Researcher: The target is the UPF0102 protein KDC26_01270 from the Terrabacteria group: MSDTRSVGKQAEDRAANYLLGLGYTLVTRRFKSSRGEIDLIALDGETLVFVEVKYRARGHERAAEAVGWTKQQRFHQAVKEYLAKADHPPMPSRYDLITLDEKSIRHEQDAFRPE

The starting design is an antibody Fv, numbered sequentially along each chain: VH: DVQLQESGPSLVKPSQTLSLTCSVTGDSVRRFPWSWIRKFPGNRLEYMGFVFFSGDTDYNPSLKSRISITRDTSKNQYYLDLNSVTTEDTATYYCANDVRFYWGQGTLVTVSA VL: DIVLTQSPATLSVTPGNSVSLSCRASQSVSEELHWYQQKSHESPRLLIKYASHLESGIPSRFSGSGSGTDFTLSINSVETEDFGMYFCQQYYDNLKTFGGGTKLEIK

This is the structural model for those sequences.
């Protein structure tokens, strides 16, 4: 099966394996909120990492170009809702983007910090 | 170092609620998913479910109508309640941490009249 | 549910020989498969995480390989302390199911 769903699932698997190769541990996949979905949640040591995964058949993009402004706001809101169900975060956190094409992976750490 | 310790009754009568406590030291129940797993006679392991650090839970569908996993962050403990038990619920119960791979020592619970 | 099928159910081996234990998943679990050893009256002991990563403190005679649906735990030159139960567990799904186990026993 090579439809869009299969490609997206394979891209997330490749991203997860890439992070494992860096020594991250996986916490959960596809956390859903009323405003969006977080594709992966991982740990880089003691840092909680919220990861957006994007497959692009024609090479990689920078974070701003790969994720539209409206989607960045929805993603950020989903992260806030996730964290608000507990008390404030008990650990440092950051937001990463992983983009993939058929041959390569690009990992942008701290890609969505809107400051 | 992190330690997990199960506690609770070793004998429960059919139709009662099985209630166990996991006491955690060296880490916080607020940080990771924390799970319950049981081992039946005959060496079969069953993943029962977890409480996520957000407070959300996810349960094995075969147990969903009977299971509750809760926590008390002030005591750094989390709990298993399994309602309406039968002799088929006789097992060794473990608490565990899914991210750090910590396991408690396990506690045998026998369900018998 | 993701079903993990371990084979053989029982494996008899003379110490010093090498063995391989199989775990097969009903669907791809990528590399999110872990191996445990459990001896009588003990908690499971993590041996291999994420298919191939040897846990700290585990002897190097243990190794893991595989991806997707087919996974192998290998033990070079089995020692007497290696006898017991071996389980695989997948983390790909939130319902983190276990295999049925392989009993490693002395021949």

How does it sit?

Modeller: Heavy F32, P33, F52 and V99 cover target V27 and L43, while heavy F52 and F53 touch target Y82. Heavy R31 and R100 form salt bridges with target E46, and heavy R30 with target D87. Light S30 and Y92 hydrogen-bond to target N17 and D13 respectively, light Y50 rests on target L20, and light E32 pairs with target R29. All structures and outcomes here are predictions, without experimental testing.

Researcher: With that design as the template, what do heavy D56Q, light Q27R and light Y50Q do?

Modeller: This variant ranks far lower. Heavy D56 and light Q27 only graze the target, so losing the light Y50 ring against target L20 is the likeliest cause, although the variant has no reliable placement to inspect.

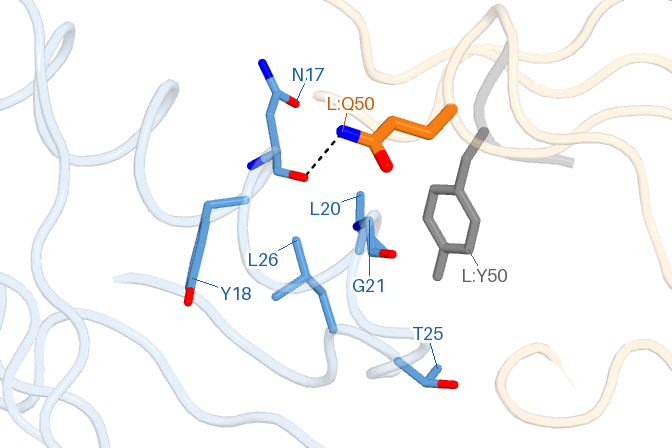
Light Y50Q near target N17, L20 and L26, with the old side chain gray, the new one orange and target residues blue. Each close-up shows one of several predicted models, with close polar atoms joined by dashes; the text counts only contacts that most of the models share.

Researcher: What about heavy F52D with light E31D?

Modeller: The pair is expected to reduce affinity sharply. In the template, heavy F52 touches target V27, T28 and Y82, and light E31 brushes target N17. The variant's position is uncertain, and neither substitution can be blamed alone.

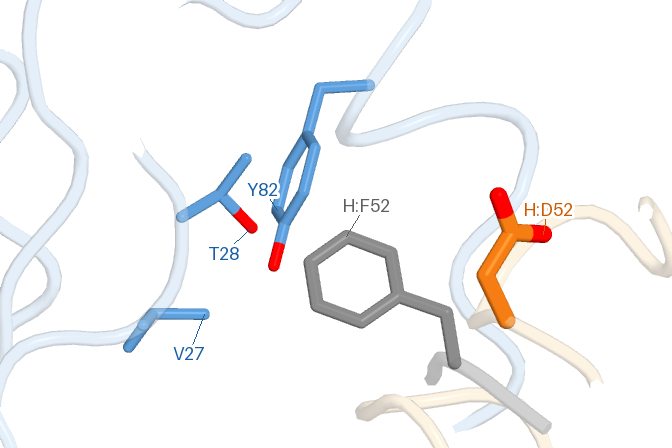
Heavy F52D with target V27, T28 and Y82.

Researcher: And heavy R31S, F32I and F53Y together?

Modeller: They are predicted to be very harmful, leaving no dependable binding arrangement. Serine cannot replace the heavy R31 salt bridge to target E46, and the rings lying against target L43 and Y82 change simultaneously.

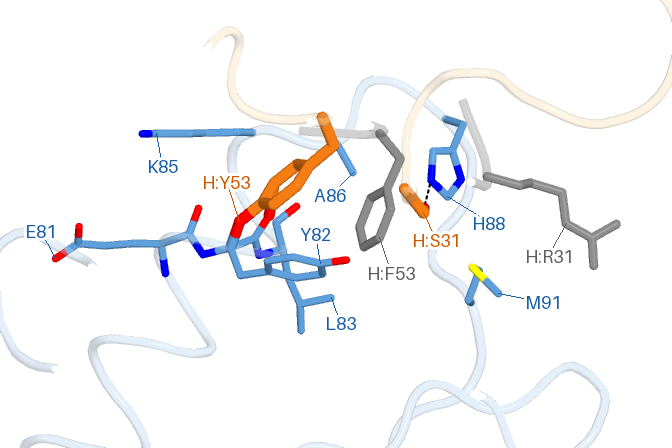
Heavy F53Y and R31S near target Y82, H88 and M91.

Researcher: How do light E32D and Y91M fare?

Modeller: They give a better predicted binder, which becomes the template. Light D32 keeps the salt bridge to target R29 but gives up contact with target L26. Light 91 makes no lasting contact with either side chain. The shorter acid may hold the pairing more neatly, but that is an inference.

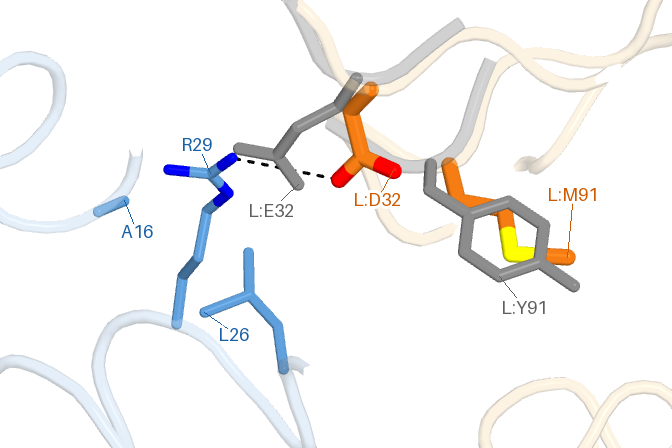
Light E32D and Y91M with target A16, L26 and R29.

Researcher: What happens with heavy R31F and F53Y?

Modeller: The combination is computed to be strongly unfavorable, and cannot be placed with confidence. Heavy F53 touches target Y82 and A86, and tyrosine preserves its ring. Heavy R31F removes the charge facing target E46, making it the stronger suspect.

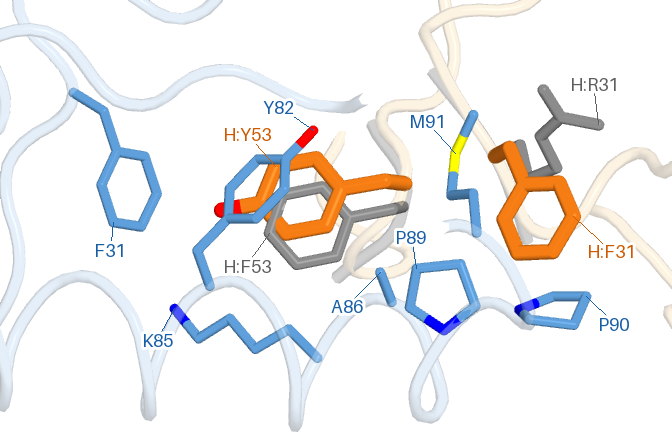
Heavy F53Y and R31F near target Y82, A86 and M91.

Researcher: How about heavy S54T with light Y50K?

Modeller: That is a much poorer predicted binder, with no trustworthy placement. In the template, heavy S54 touches target K85, while light Y50 covers target L20 and hydrogen-bonds to the target L26 backbone. A charged, flexible lysine probably suits that greasy patch poorly.

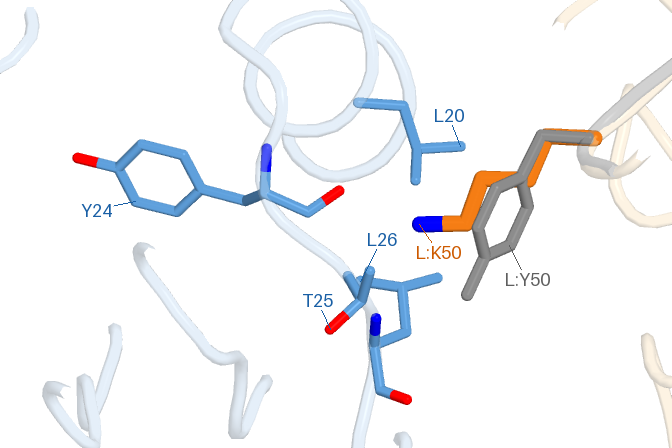
Light Y50K, overlaid on the earlier design's pose, with target L20, Y24, T25 and L26.

Researcher: And heavy F53R with light Y92L?

Modeller: The variant ranks far lower, and its contacts are uncertain. Arginine puts a charge where heavy F53 meets target Y82 and A86. Light Y92 touches target K9, D13 and R29, and leucine cannot reproduce its hydrogen bond to target D13. Either could matter.

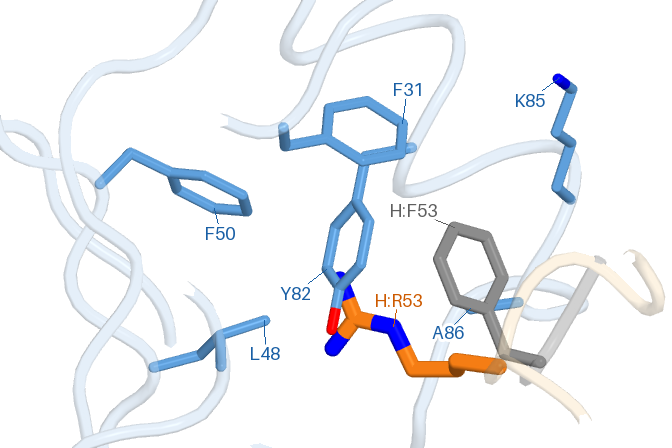
Heavy F53R, overlaid on the earlier design's pose, near target Y82, K85 and A86.

Researcher: What do heavy D58Q and light E31S do?

Modeller: They are expected to enhance affinity, and both enter the template. Light S31 hydrogen-bonds to target N17, which the glutamate merely touched, and light Y50 gains packing against target L26. Heavy 58 stays out of steady contact. Removing acids may also help near target D13, though the substitutions are not separated.

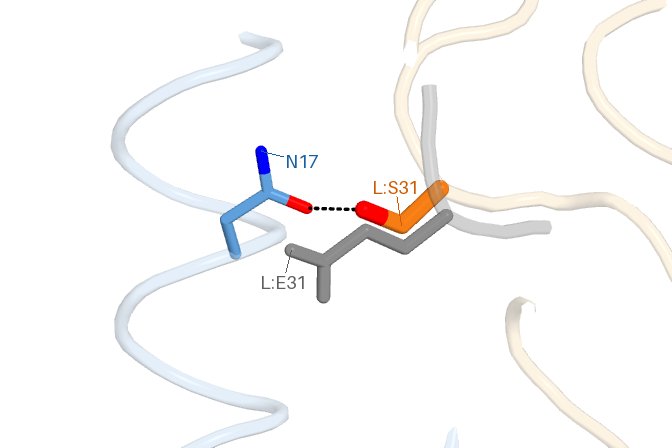
Light E31S with target N17.

Researcher: What about heavy D56A and light Y50N?

Modeller: These are predicted to be very harmful. Alanine loses the salt bridge that heavy D56 now makes with target K85. Light N50 still touches target L20 and finds backbone hydrogen bonds, but leaves target L26. The binder shifts, and despite some new contacts, heavy R31 parts from target E46 and light S30 from target N17.

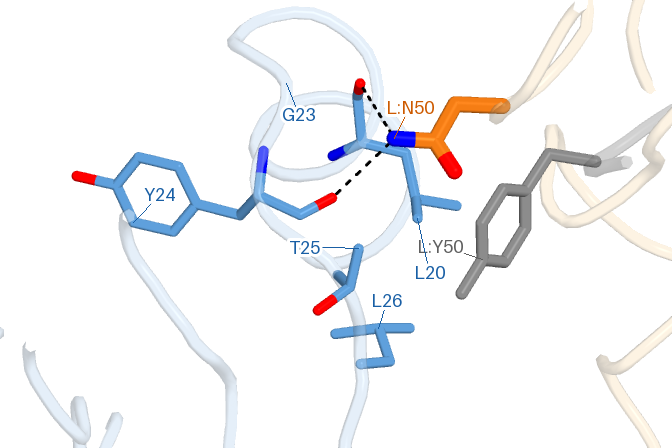
Light Y50N with target L20, Y24 and L26.

Researcher: And heavy F52D with light V29I and S31I?

Modeller: This variant ranks higher and becomes the template. Heavy 52 loses its contacts with target T28, F31, I41 and Y82, light 31 trades its bond to target N17 for packing against target D13, and light 29 stays out of contact. The binder resettles: heavy F32 reaches target V27, light S30 bonds to target D13, and light H53 to target N17, while light Y50 loses its backbone bond. Since heavy F52D also appears in a much poorer variant, its effect seems to depend on the surrounding residues.

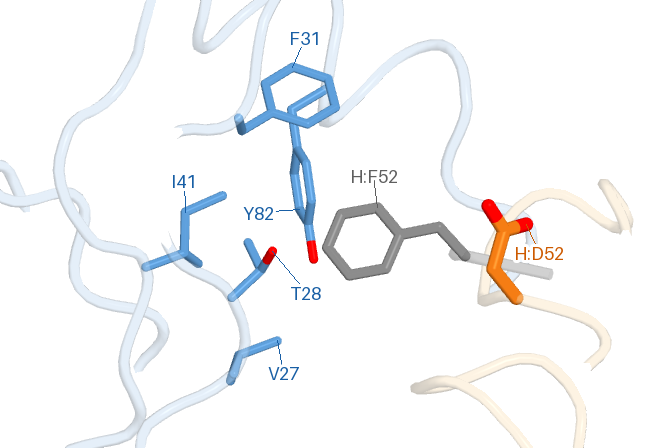
Heavy F52D with target V27, T28, F31, I41 and Y82.

Researcher: How do light S28P, S30L and Y92M compare?

Modeller: They are computed to be strongly unfavorable. Light S30 hydrogen-bonds to target D13 and R29, whereas leucine only leans against target K9 and D13. Light 28 and 92 lack steady contacts before and after, so the missing hydroxyl is a plausible cause, though proline could also distort the loop.

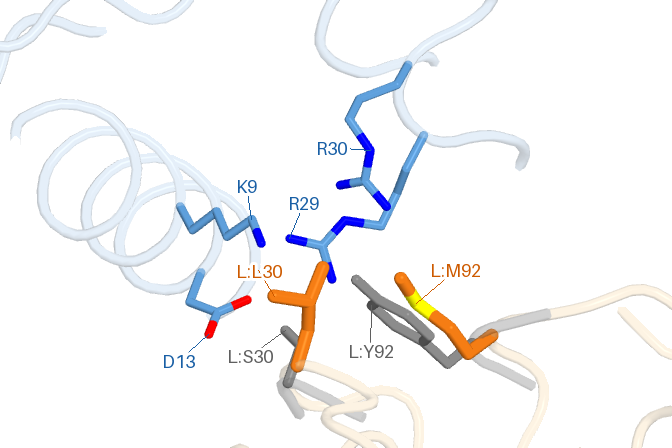
Light S30L and Y92M with target K9, D13, R29 and R30.

Researcher: What about light D32E with D93T?

Modeller: The result is a poorer predicted binder. The salt bridge to target R29 survives, light 93 remains out of contact, and heavy R31 loses touch with target H88. The contacts explain little, but both comparisons at light 32 favor the variant carrying aspartate.

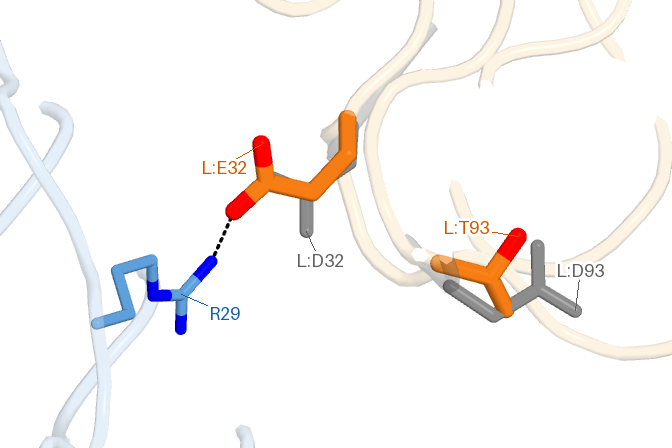
Light D32E and D93T with target R29.

Researcher: And heavy R31L, heavy R100V and light S30G?

Modeller: Together they are expected to reduce affinity greatly. Both heavy-chain salt bridges to target E46 disappear, although heavy L31 still touches target H88 and M91, and heavy V100 grazes target T25. Light G30 loses the hydrogen bonds to target D13 and R29. Polar anchors thus go from both chains at once.

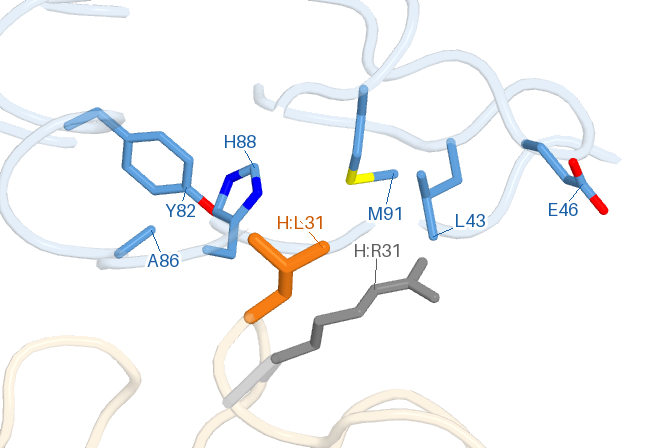
Heavy R31L near target E46, H88 and M91.

Researcher: What comes of heavy R30A, heavy S54A and light I31E?

Modeller: That variant ranks far lower. Heavy A30 keeps contact with target H88 but loses the bond to the target D87 backbone, while heavy A54 still touches target K85. Light E31 moves from target D13 to N17, perhaps through charge repulsion. The binder shifts and makes some new bonds, but breaks others, including the salt bridge from heavy R71 to target D87.

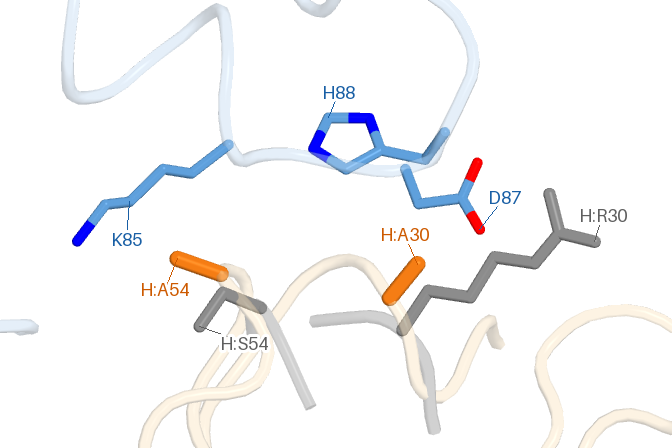
Heavy R30A and S54A with target K85, D87 and H88.

Researcher: How about heavy F53Y with heavy R100Y?

Modeller: The pair is predicted to be harmless, ranking about level, so the template stays. Heavy Y53 retains contact with target Y82, K85 and A86 and adds a hydrogen bond to the target Y82 backbone. Heavy Y100 swaps the salt bridge with target E46 for packing against target T25. Gain and loss may cancel. This also points toward heavy R31 as the trouble in the earlier variants containing heavy F53Y.

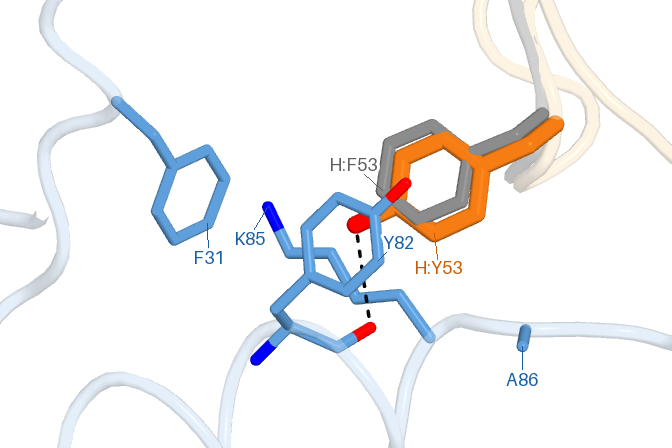
Heavy F53Y with target F31, Y82, K85 and A86.

Researcher: And heavy F32H with light H53F?

Modeller: They are computed to be very unfavorable, with no convincing placement. Histidine makes heavy 32 more polar where it covers target V27 and L43. Light H53 touches target N17 and L20, and phenylalanine cannot keep its hydrogen bond to target N17. Both look like chemical mismatches.

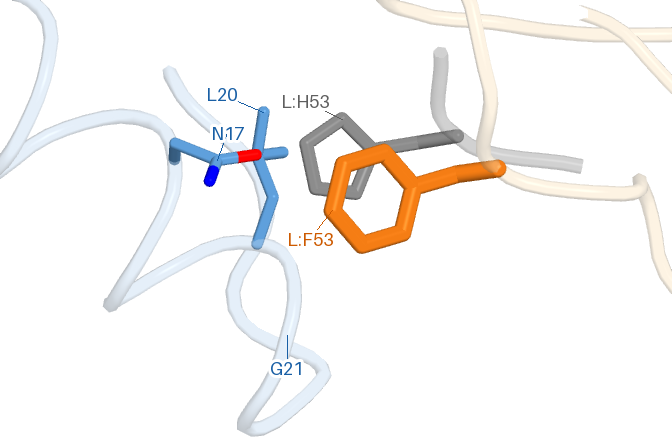
Light H53F with target N17, L20 and G21.

Researcher: What do heavy R30Y and F53L do?

Modeller: They make a poorer predicted binder. Heavy L53 touches the same target residues as the ring, and heavy Y30 still lies against target D87 and H88. However, the bond to the target D87 backbone goes, as does the heavy R71 salt bridge, suggesting that packing alone is insufficient there.

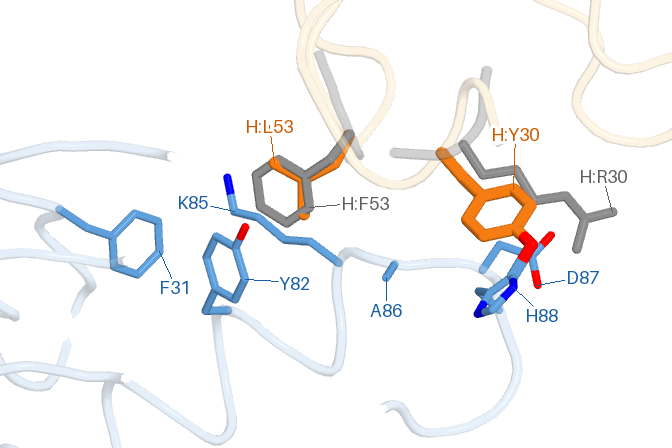
Heavy F53L and R30Y near target Y82, A86, D87 and H88.

Researcher: Which design is best overall?

Modeller: The one carrying heavy F52D and D58Q with light V29I, E31I, E32D and Y91M. It ranks far higher than the start, and its predicted interface is moderately confident: VH: DVQLQESGPSLVKPSQTLSLTCSVTGDSVRRFPWSWIRKFPGNRLEYMGFVDFSGDTQYNPSLKSRISITRDTSKNQYYLDLNSVTTEDTATYYCANDVRFYWGQGTLVTVSA VL: DIVLTQSPATLSVTPGNSVSLSCRASQSISIDLHWYQQKSHESPRLLIKYASHLESGIPSRFSGSGSGTDFTLSINSVETEDFGMYFCQQMYDNLKTFGGGTKLEIK

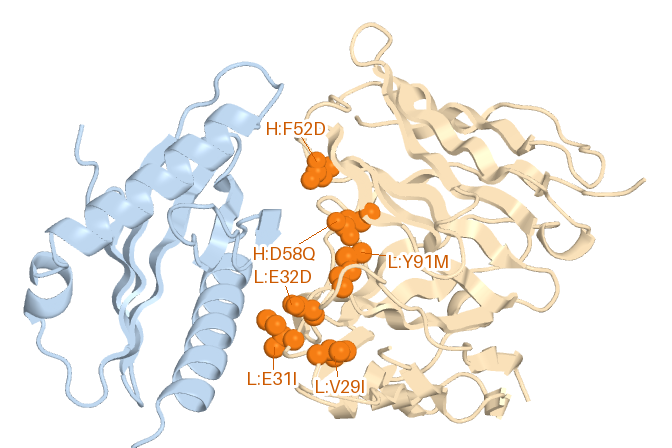
The final complex, with the target pale blue, the binder pale orange and side chains that differ from the start as orange spheres.

Researcher: So what does this target want from a binder?

Modeller: The predictions favor positive charge facing its acidic loops: heavy R31 at target E46, and heavy R30 and R71 at target D87. Heavy R100 appears more negotiable. They favor nonpolar cover of target V27 and L43 by heavy F32 and V99, phenylalanine or tyrosine at heavy 53 against target Y82, and light Y50 over target L20 and L26. The polar patch suits light S30 bonding to target D13 and R29, light D32 pairing with target R29, light H53 bonding to target N17, and an uncharged residue at light 31.

Because these substitutions come in groups, individual preferences remain inferences. Still, the predictions argue against removing heavy R30 or R31, replacing the light Y50 ring with a polar side chain, losing the light S30 hydroxyl, or putting an acid at light 31.